# Tuning a minibinder against a Mesorhizobium cupin

The target is a cupin from an unclassified Mesorhizobium.

Target sequence: MWGDRAKGPAGTLLKVPGNWRAPVHAHTADYRAVVIKGLWAHWQMDGGEATKVELPPGSYWTQKANEMHDDACLSETECVILLINDTPYETYFQK

Starting binder sequence: GMAPYTYNVSSGKSLKDIEKETESEVRKALKEANGGPLLIVINFDAYKEKDEKMLKELMPFGKRLMDKFPAPKVIYMFNFILNN

Backbone model:
Amino acid sequence: MWGDRAKGPAGTLLKVPGNWRAPVHAHTADYRAVVIKGLWAHWQMDGGEATKVELPPGSYWTQKANEMHDDACLSETECVILLINDTPYETYFQK
Amino acid sequence: GMAPYTYNVSSGKSLKDIEKETESEVRKALKEANGGPLLIVINFDAYKEKDEKMLKELMPFGKRLMDKFPAPKVIYMFNFILNN
């Protein structure tokens, strides 16, 4: 997930195109999320592709602060994600 | 990372005015990006928890916006506050 969030508790409704992959990133706070539409994927850089989980609509996951991870929209159609953060966070990328 | 194009929605405006203003902002952002990748952030943080109507309208509003401006390299983020 990209960008900074100066508020919490807060929500973000994220819409991304199909066949899309995020840059590798981490956040300074935990988040939790639900897939609303599309087929999502989420994995940890520590452990690589073996940690990759495919997440159909209704899937729920959590992400710990300061752990490098990646995300993708695997479906050809768009993905919609609801992300919840309890405290403010910043996003930083793998150098 | 990619710097976002952010539109902060002012409290107290009608949904119709917000949609018109958001479309204008999105049009400007798309022109500036000239077909390149873009992150568009629409920020509803100024709206208080009492504005349930706005929350119910976020999904339909997002769909109308994306249908009007189909751009395959564009990501949308709709931000809102959760209050208890």

All structures and outcomes here are computed predictions rather than measurements, and real binding may differ.

## The binder's third strand

Q: What happens with Y to K at position 76 of the binder, where the tyrosine shares a backbone hydrogen bond with target K15?

A: The mutation is predicted to weaken binding greatly, and the binder can no longer be placed reliably on the target. Lysine has the same backbone groups, so the cause probably lies in the side chain. The starting design remains the template, meaning the best design so far, from which each candidate is made.

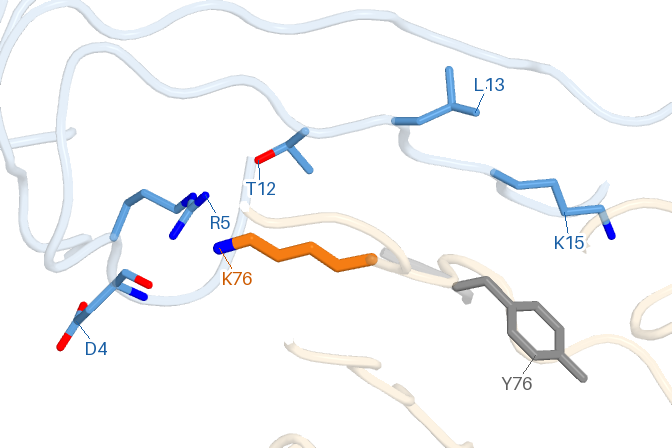
Y to K at position 76 is overlaid on the template's pose, with the old side chain gray, the new one orange, and target D4, R5, T12, L13 and K15 blue. Each close-up shows one of several predicted models, with close polar atoms joined by dashes; the text follows the consensus of the predictions, so the two can differ.

Q: How does Y to Q at position 76 fare, with an uncharged side chain at the same backbone link to target K15?

A: This candidate is far inferior by the score, and its position on the target is uncertain. Since glutamine is neutral, repulsion from target K15 cannot explain both results. Loss of the aromatic ring is a likelier common cause.

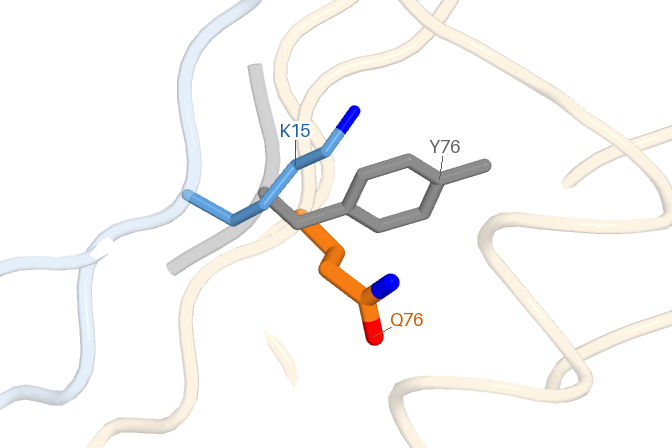
Y to Q at position 76 is laid onto the template's pose beside target K15.

Q: Binder N79 rests against target R5 and hydrogen-bonds to target T12. What does N to D at position 79 do?

A: Predicted binding weakens sharply, and no trustworthy complex emerges. Aspartate might seem a natural partner for arginine, but its side chain cannot donate a hydrogen bond as asparagine's can. The site may need that donor, or may tolerate a partly buried charge poorly.

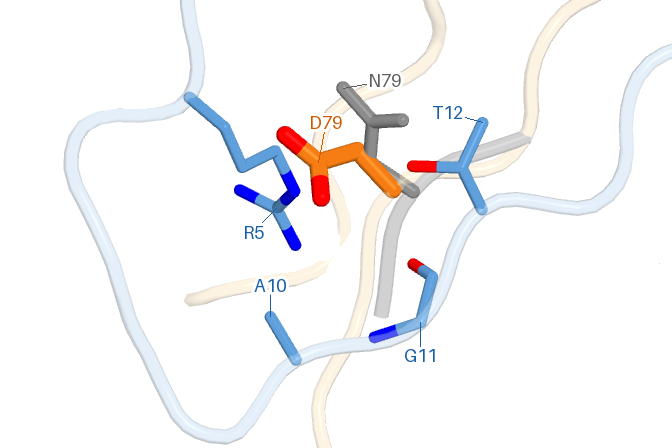
N to D at position 79 is superimposed on the template's pose, with target R5, A10, G11 and T12.

Q: Binder F80 makes backbone hydrogen bonds to target R5 and G11, and lies against target G11, T12 and L82. What about F to L at position 80?

A: The candidate is far inferior by the score, leaving no dependable arrangement to inspect. Leucine is also hydrophobic, which suggests that this spot calls for the size or flat shape of the ring.

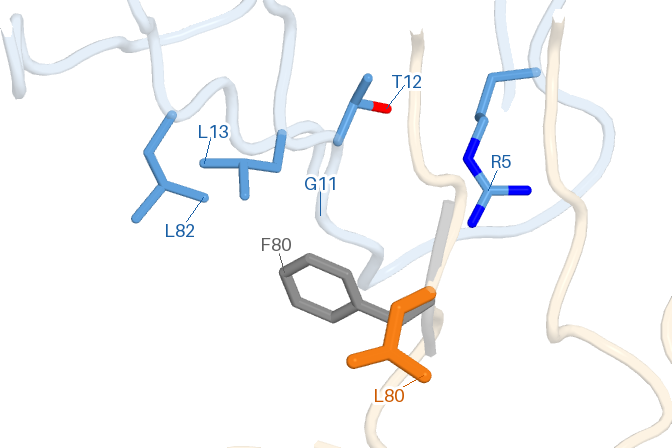
F to L at position 80 appears on the template's pose among target R5, G11, T12, L13 and L82.

Q: Back at the backbone pairing with target K15, what follows from Y to A at position 76?

A: Alanine is predicted to weaken binding severely, again without a reliable placement. Charged, polar and small replacements now give the same result. Tyrosine favors strands and offers a broad packing surface, so it may hold this segment in shape for pairing.

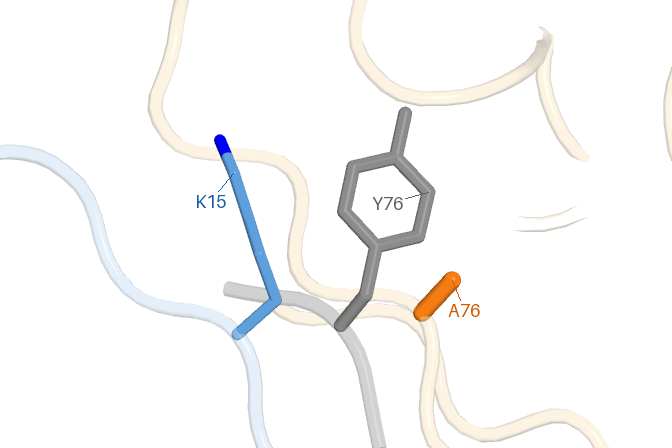
Y to A at position 76 is set on the template's pose next to target K15.

## The second strand and second helix

Q: Binder L39, on the second strand, has no consistent contact with the target. What is the effect of L to V at position 39?

A: The mutation is predicted to strengthen binding, and this candidate becomes the template. Binder V39 and P4 both gain contact with target W2, while the backbones of binder A71 and V74 hydrogen-bond to target K15. Valine is shorter and well suited to strands, so it may let the binder settle more closely against the target.

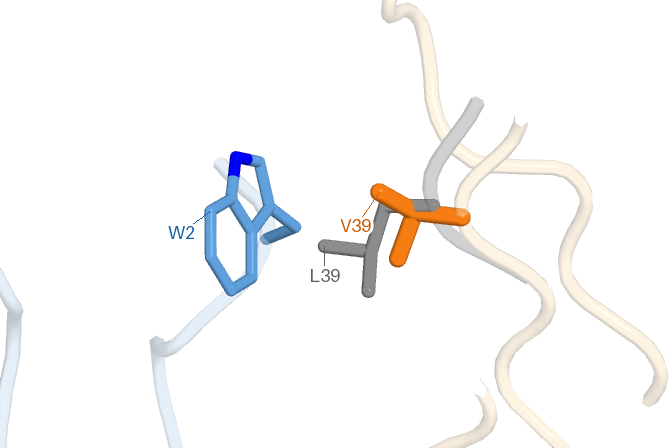
L to V at position 39 is shown with target W2.

Q: Binder K63, on the second helix, also lacks a regular partner on the target. How does K to L at position 63 compare?

A: It is superior by the score, so the template now carries both V39 and L63. The new leucine meets target L13, probably extending the hydrophobic patch that binder M59 and F78 form there. Binder D67 gains a salt bridge to target K37, and the backbone hydrogen bonds to target K15 pass from binder A71 and V74 to M66 and F69.

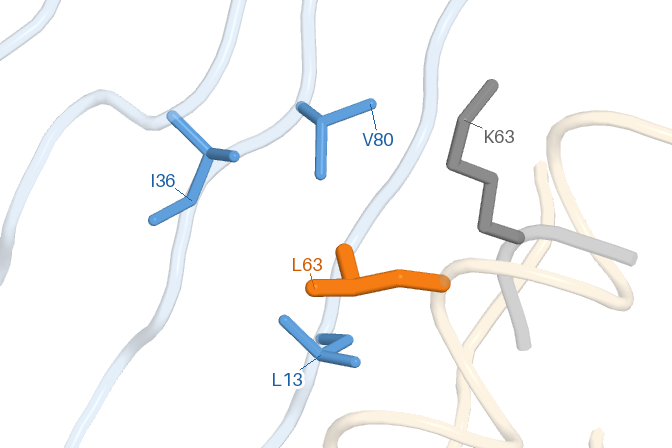
K to L at position 63 is shown with target L13, I36 and V80.

## Loops at either end of the binder

Q: In this template, binder P4 leans on target W2. What comes of P to Y at position 4?

A: Predicted binding weakens. The tyrosine makes no lasting target contact, and binder F69 loses its hydrogen bond to target K15. Proline's compact, rigid ring may position this loop against the tryptophan in a way that a larger aromatic group does not.

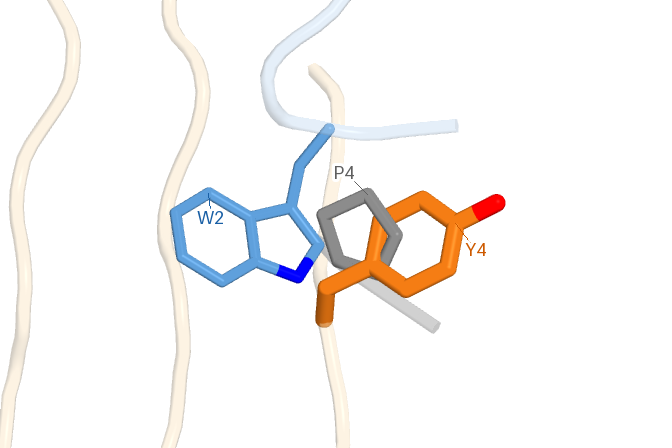
P to Y at position 4 is drawn alongside target W2.

Q: Binder L82 pairs its backbone with target P9 and nestles against target P9, A10, G11 and I84. What does L to Y at position 82 change?

A: The candidate is inferior by the score. Tyrosine still touches target P9 and A10, but gives up the backbone bond and the contacts with target G11 and I84. The bond from binder F69 to target K15 also goes. The longer, polar-tipped side chain probably fits poorly where leucine tucks in.

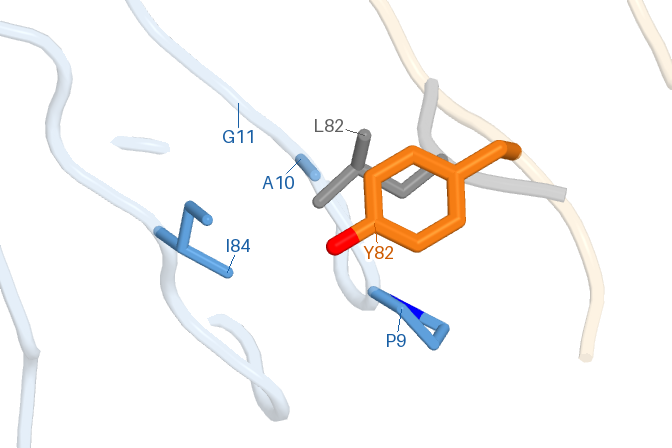
L to Y at position 82 is pictured with target P9, A10, G11 and I84.

## Side chains over the target's strands

Q: Binder M66 covers target L13 and K15, and its backbone hydrogen-bonds to that lysine. Where does M to D at position 66 rank?

A: It is far inferior to the template by the score, with no credible bound structure. Although target K15 offers an opposite charge, aspartate likely cannot replace methionine's long nonpolar surface, and burying it beside target L13 would be costly.

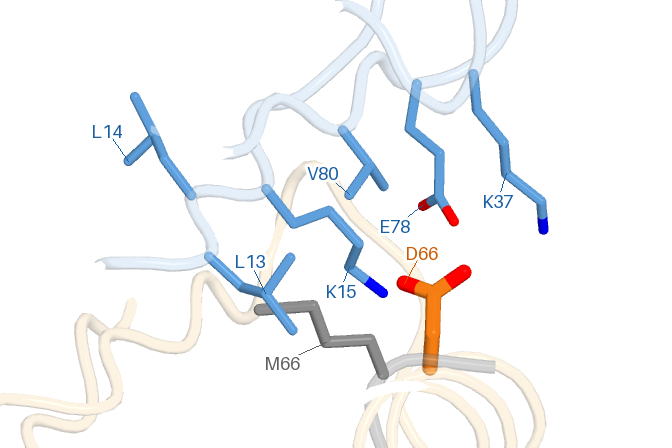
M to D at position 66 is overlaid on the template's pose, near target L13, L14, K15, K37, E78 and V80.

Q: What happens with F to G at position 80, where the ring sits over target G11, T12 and L82?

A: Binding is predicted to weaken greatly, and the placement becomes unreliable. Glycine removes the side chain and makes the strand more flexible. Together with the leucine result, this points to the ring's packing as the probable requirement.

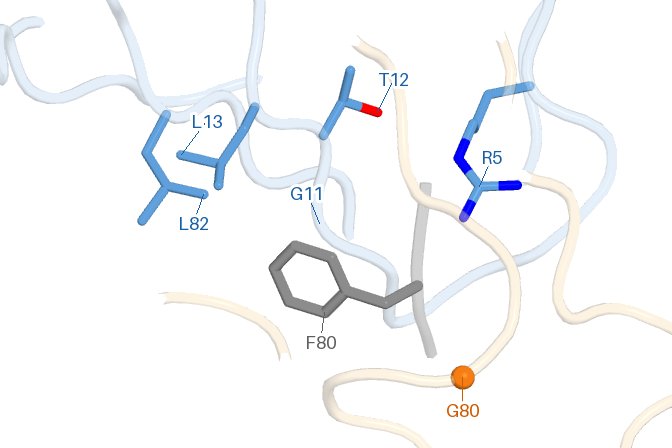
F to G at position 80 is placed on the template's pose with target R5, G11, T12, L13 and L82.

## The target loop around R5 and K7

Q: Binder I81 lies against target K7. How does I to Y at position 81 turn out?

A: By the score, it is inferior. Tyrosine keeps the contact with target K7 and adds target A10, while binder M66 reaches target V80. However, binder D45 leaves target K7, and the hydrogen bonds to target K15 revert from binder M66 and F69 to A71 and V74. The bulkier ring may nudge the whole binder into a less favorable position.

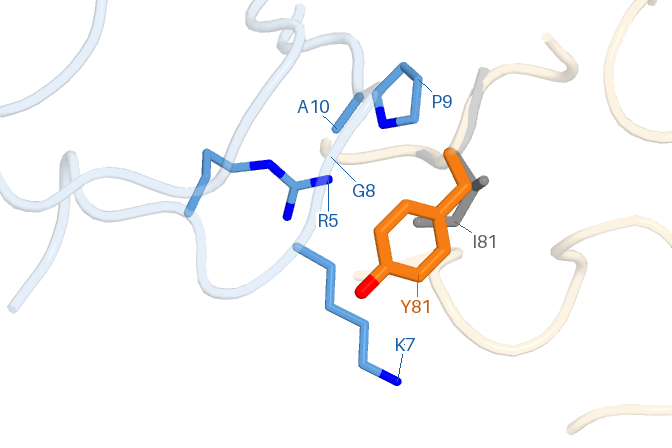
I to Y at position 81 is shown beside target R5, K7, G8, P9 and A10.

Q: Binder D45 forms a salt bridge with target R5 and touches target K7. What does D to I at position 45 do?

A: Predicted binding is essentially unchanged, and the template keeps D45. Isoleucine loses the salt bridge and only grazes target K7. Binder M77 trades target T12 for L14, binder F80 gains target L13, and binder I81 gains target A10, while binder P4 and V39 part from target W2. Either the salt bridge contributes little or the new packing offsets the losses.

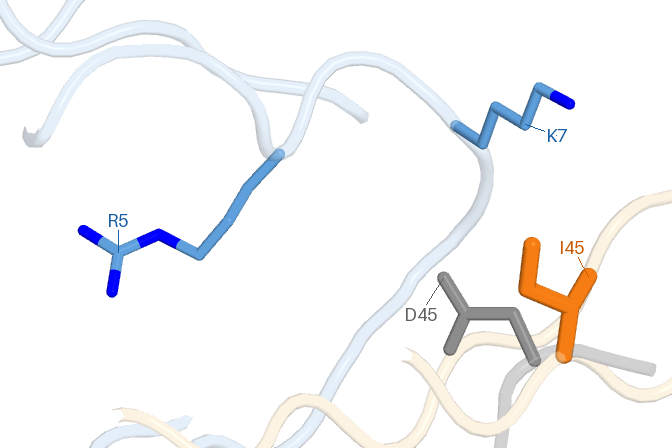
D to I at position 45 is drawn with target R5 and K7.

## Binder loops at the rim

Q: Binder M2 only brushes target W2. What is the result of M to V at position 2?

A: The mutation is predicted to weaken binding. Valine has no persistent contact with the target, and the loss of so faint a touch does not clearly explain the result.

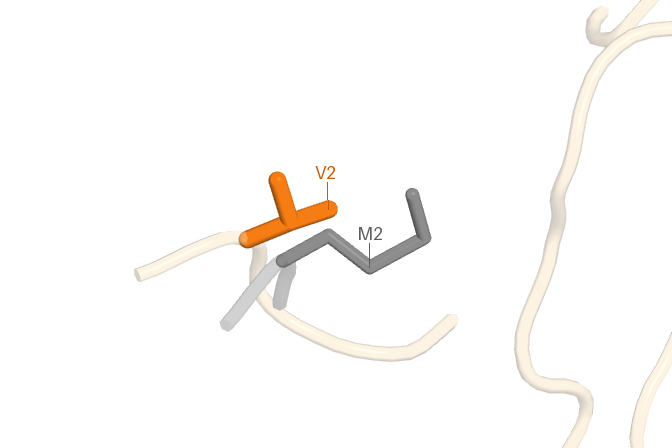
M to V at position 2 is shown with no target residue close enough to draw.

Q: Binder A71 sits just within reach of target K15. How does A to R at position 71 fare?

A: This candidate is inferior by the score. Arginine finds no stable partner, and binder F69 loses its hydrogen bond to target K15. Extra bulk or positive charge near that lysine may displace the loop.

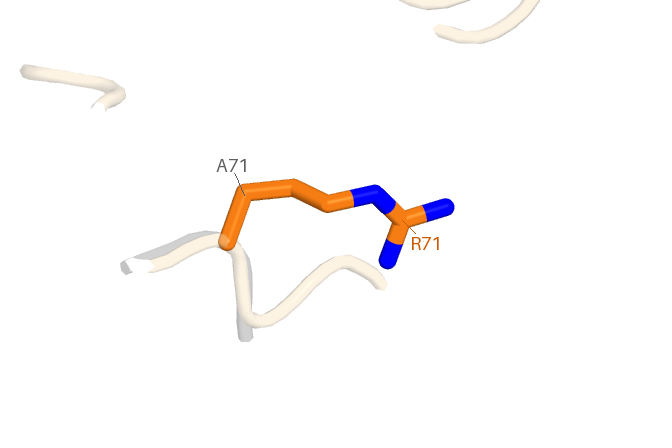
A to R at position 71 is shown with no target residue near enough to appear.

Q: Binder P70 lightly contacts target K15 and E78. What about P to Y at position 70?

A: Binding is predicted to weaken. Tyrosine retains only a glancing contact with target E78. Farther away, binder N83 gains target P9, but binder D45 loses target R5 and K7, and binder F80 loses its hydrogen bond to target R5. Proline may fix a turn that helps align distant parts of the interface.

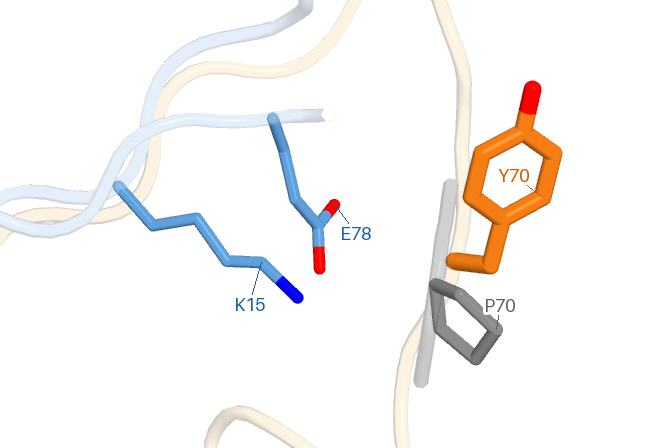
P to Y at position 70 is pictured with target K15 and E78.

## The interface as a whole

The best design combines L to V at position 39 with K to L at position 63. It is far superior to the start by the score, and its interface is predicted with confidence.

Final binder sequence: GMAPYTYNVSSGKSLKDIEKETESEVRKALKEANGGPLVIVINFDAYKEKDEKMLKELMPFGLRLMDKFPAPKVIYMFNFILNN

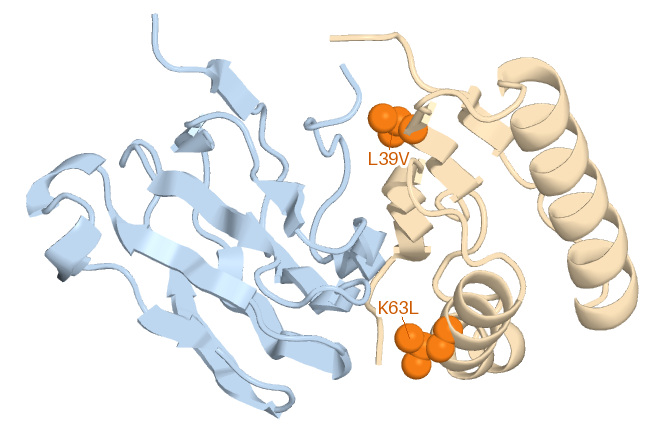
The final complex has the target in pale blue and the binder in pale orange, with the side chains that differ from the start as orange spheres.

The predictions favor a binder strand and adjoining loop that pair with the target's backbone: binder Y76, F78, F80 and L82 bond to target K15, L13, G11 and P9, respectively. Side chains matter even here. Among those tried, the binder does best with aromatic rings at 76 and 80, a neutral amide at 79, and branched aliphatic residues at 81 and 82.

Around that strand, the predictions favor well-fitted hydrophobic packing. Binder M59, L63 and M66 cover target L13, while binder P4, V39, I75 and M77 gather around target W2. The salt bridge from binder D45 appears replaceable, and the one from binder D67 is not tested on its own.

The changes to avoid in the binder, by these predictions, are removing the rings at 76 or 80, putting aspartate at 66 or 79, and placing tyrosine at 81, 82 or the prolines at 4 and 70. Even at the rim, methionine is favored over valine at 2, and alanine over arginine at 71.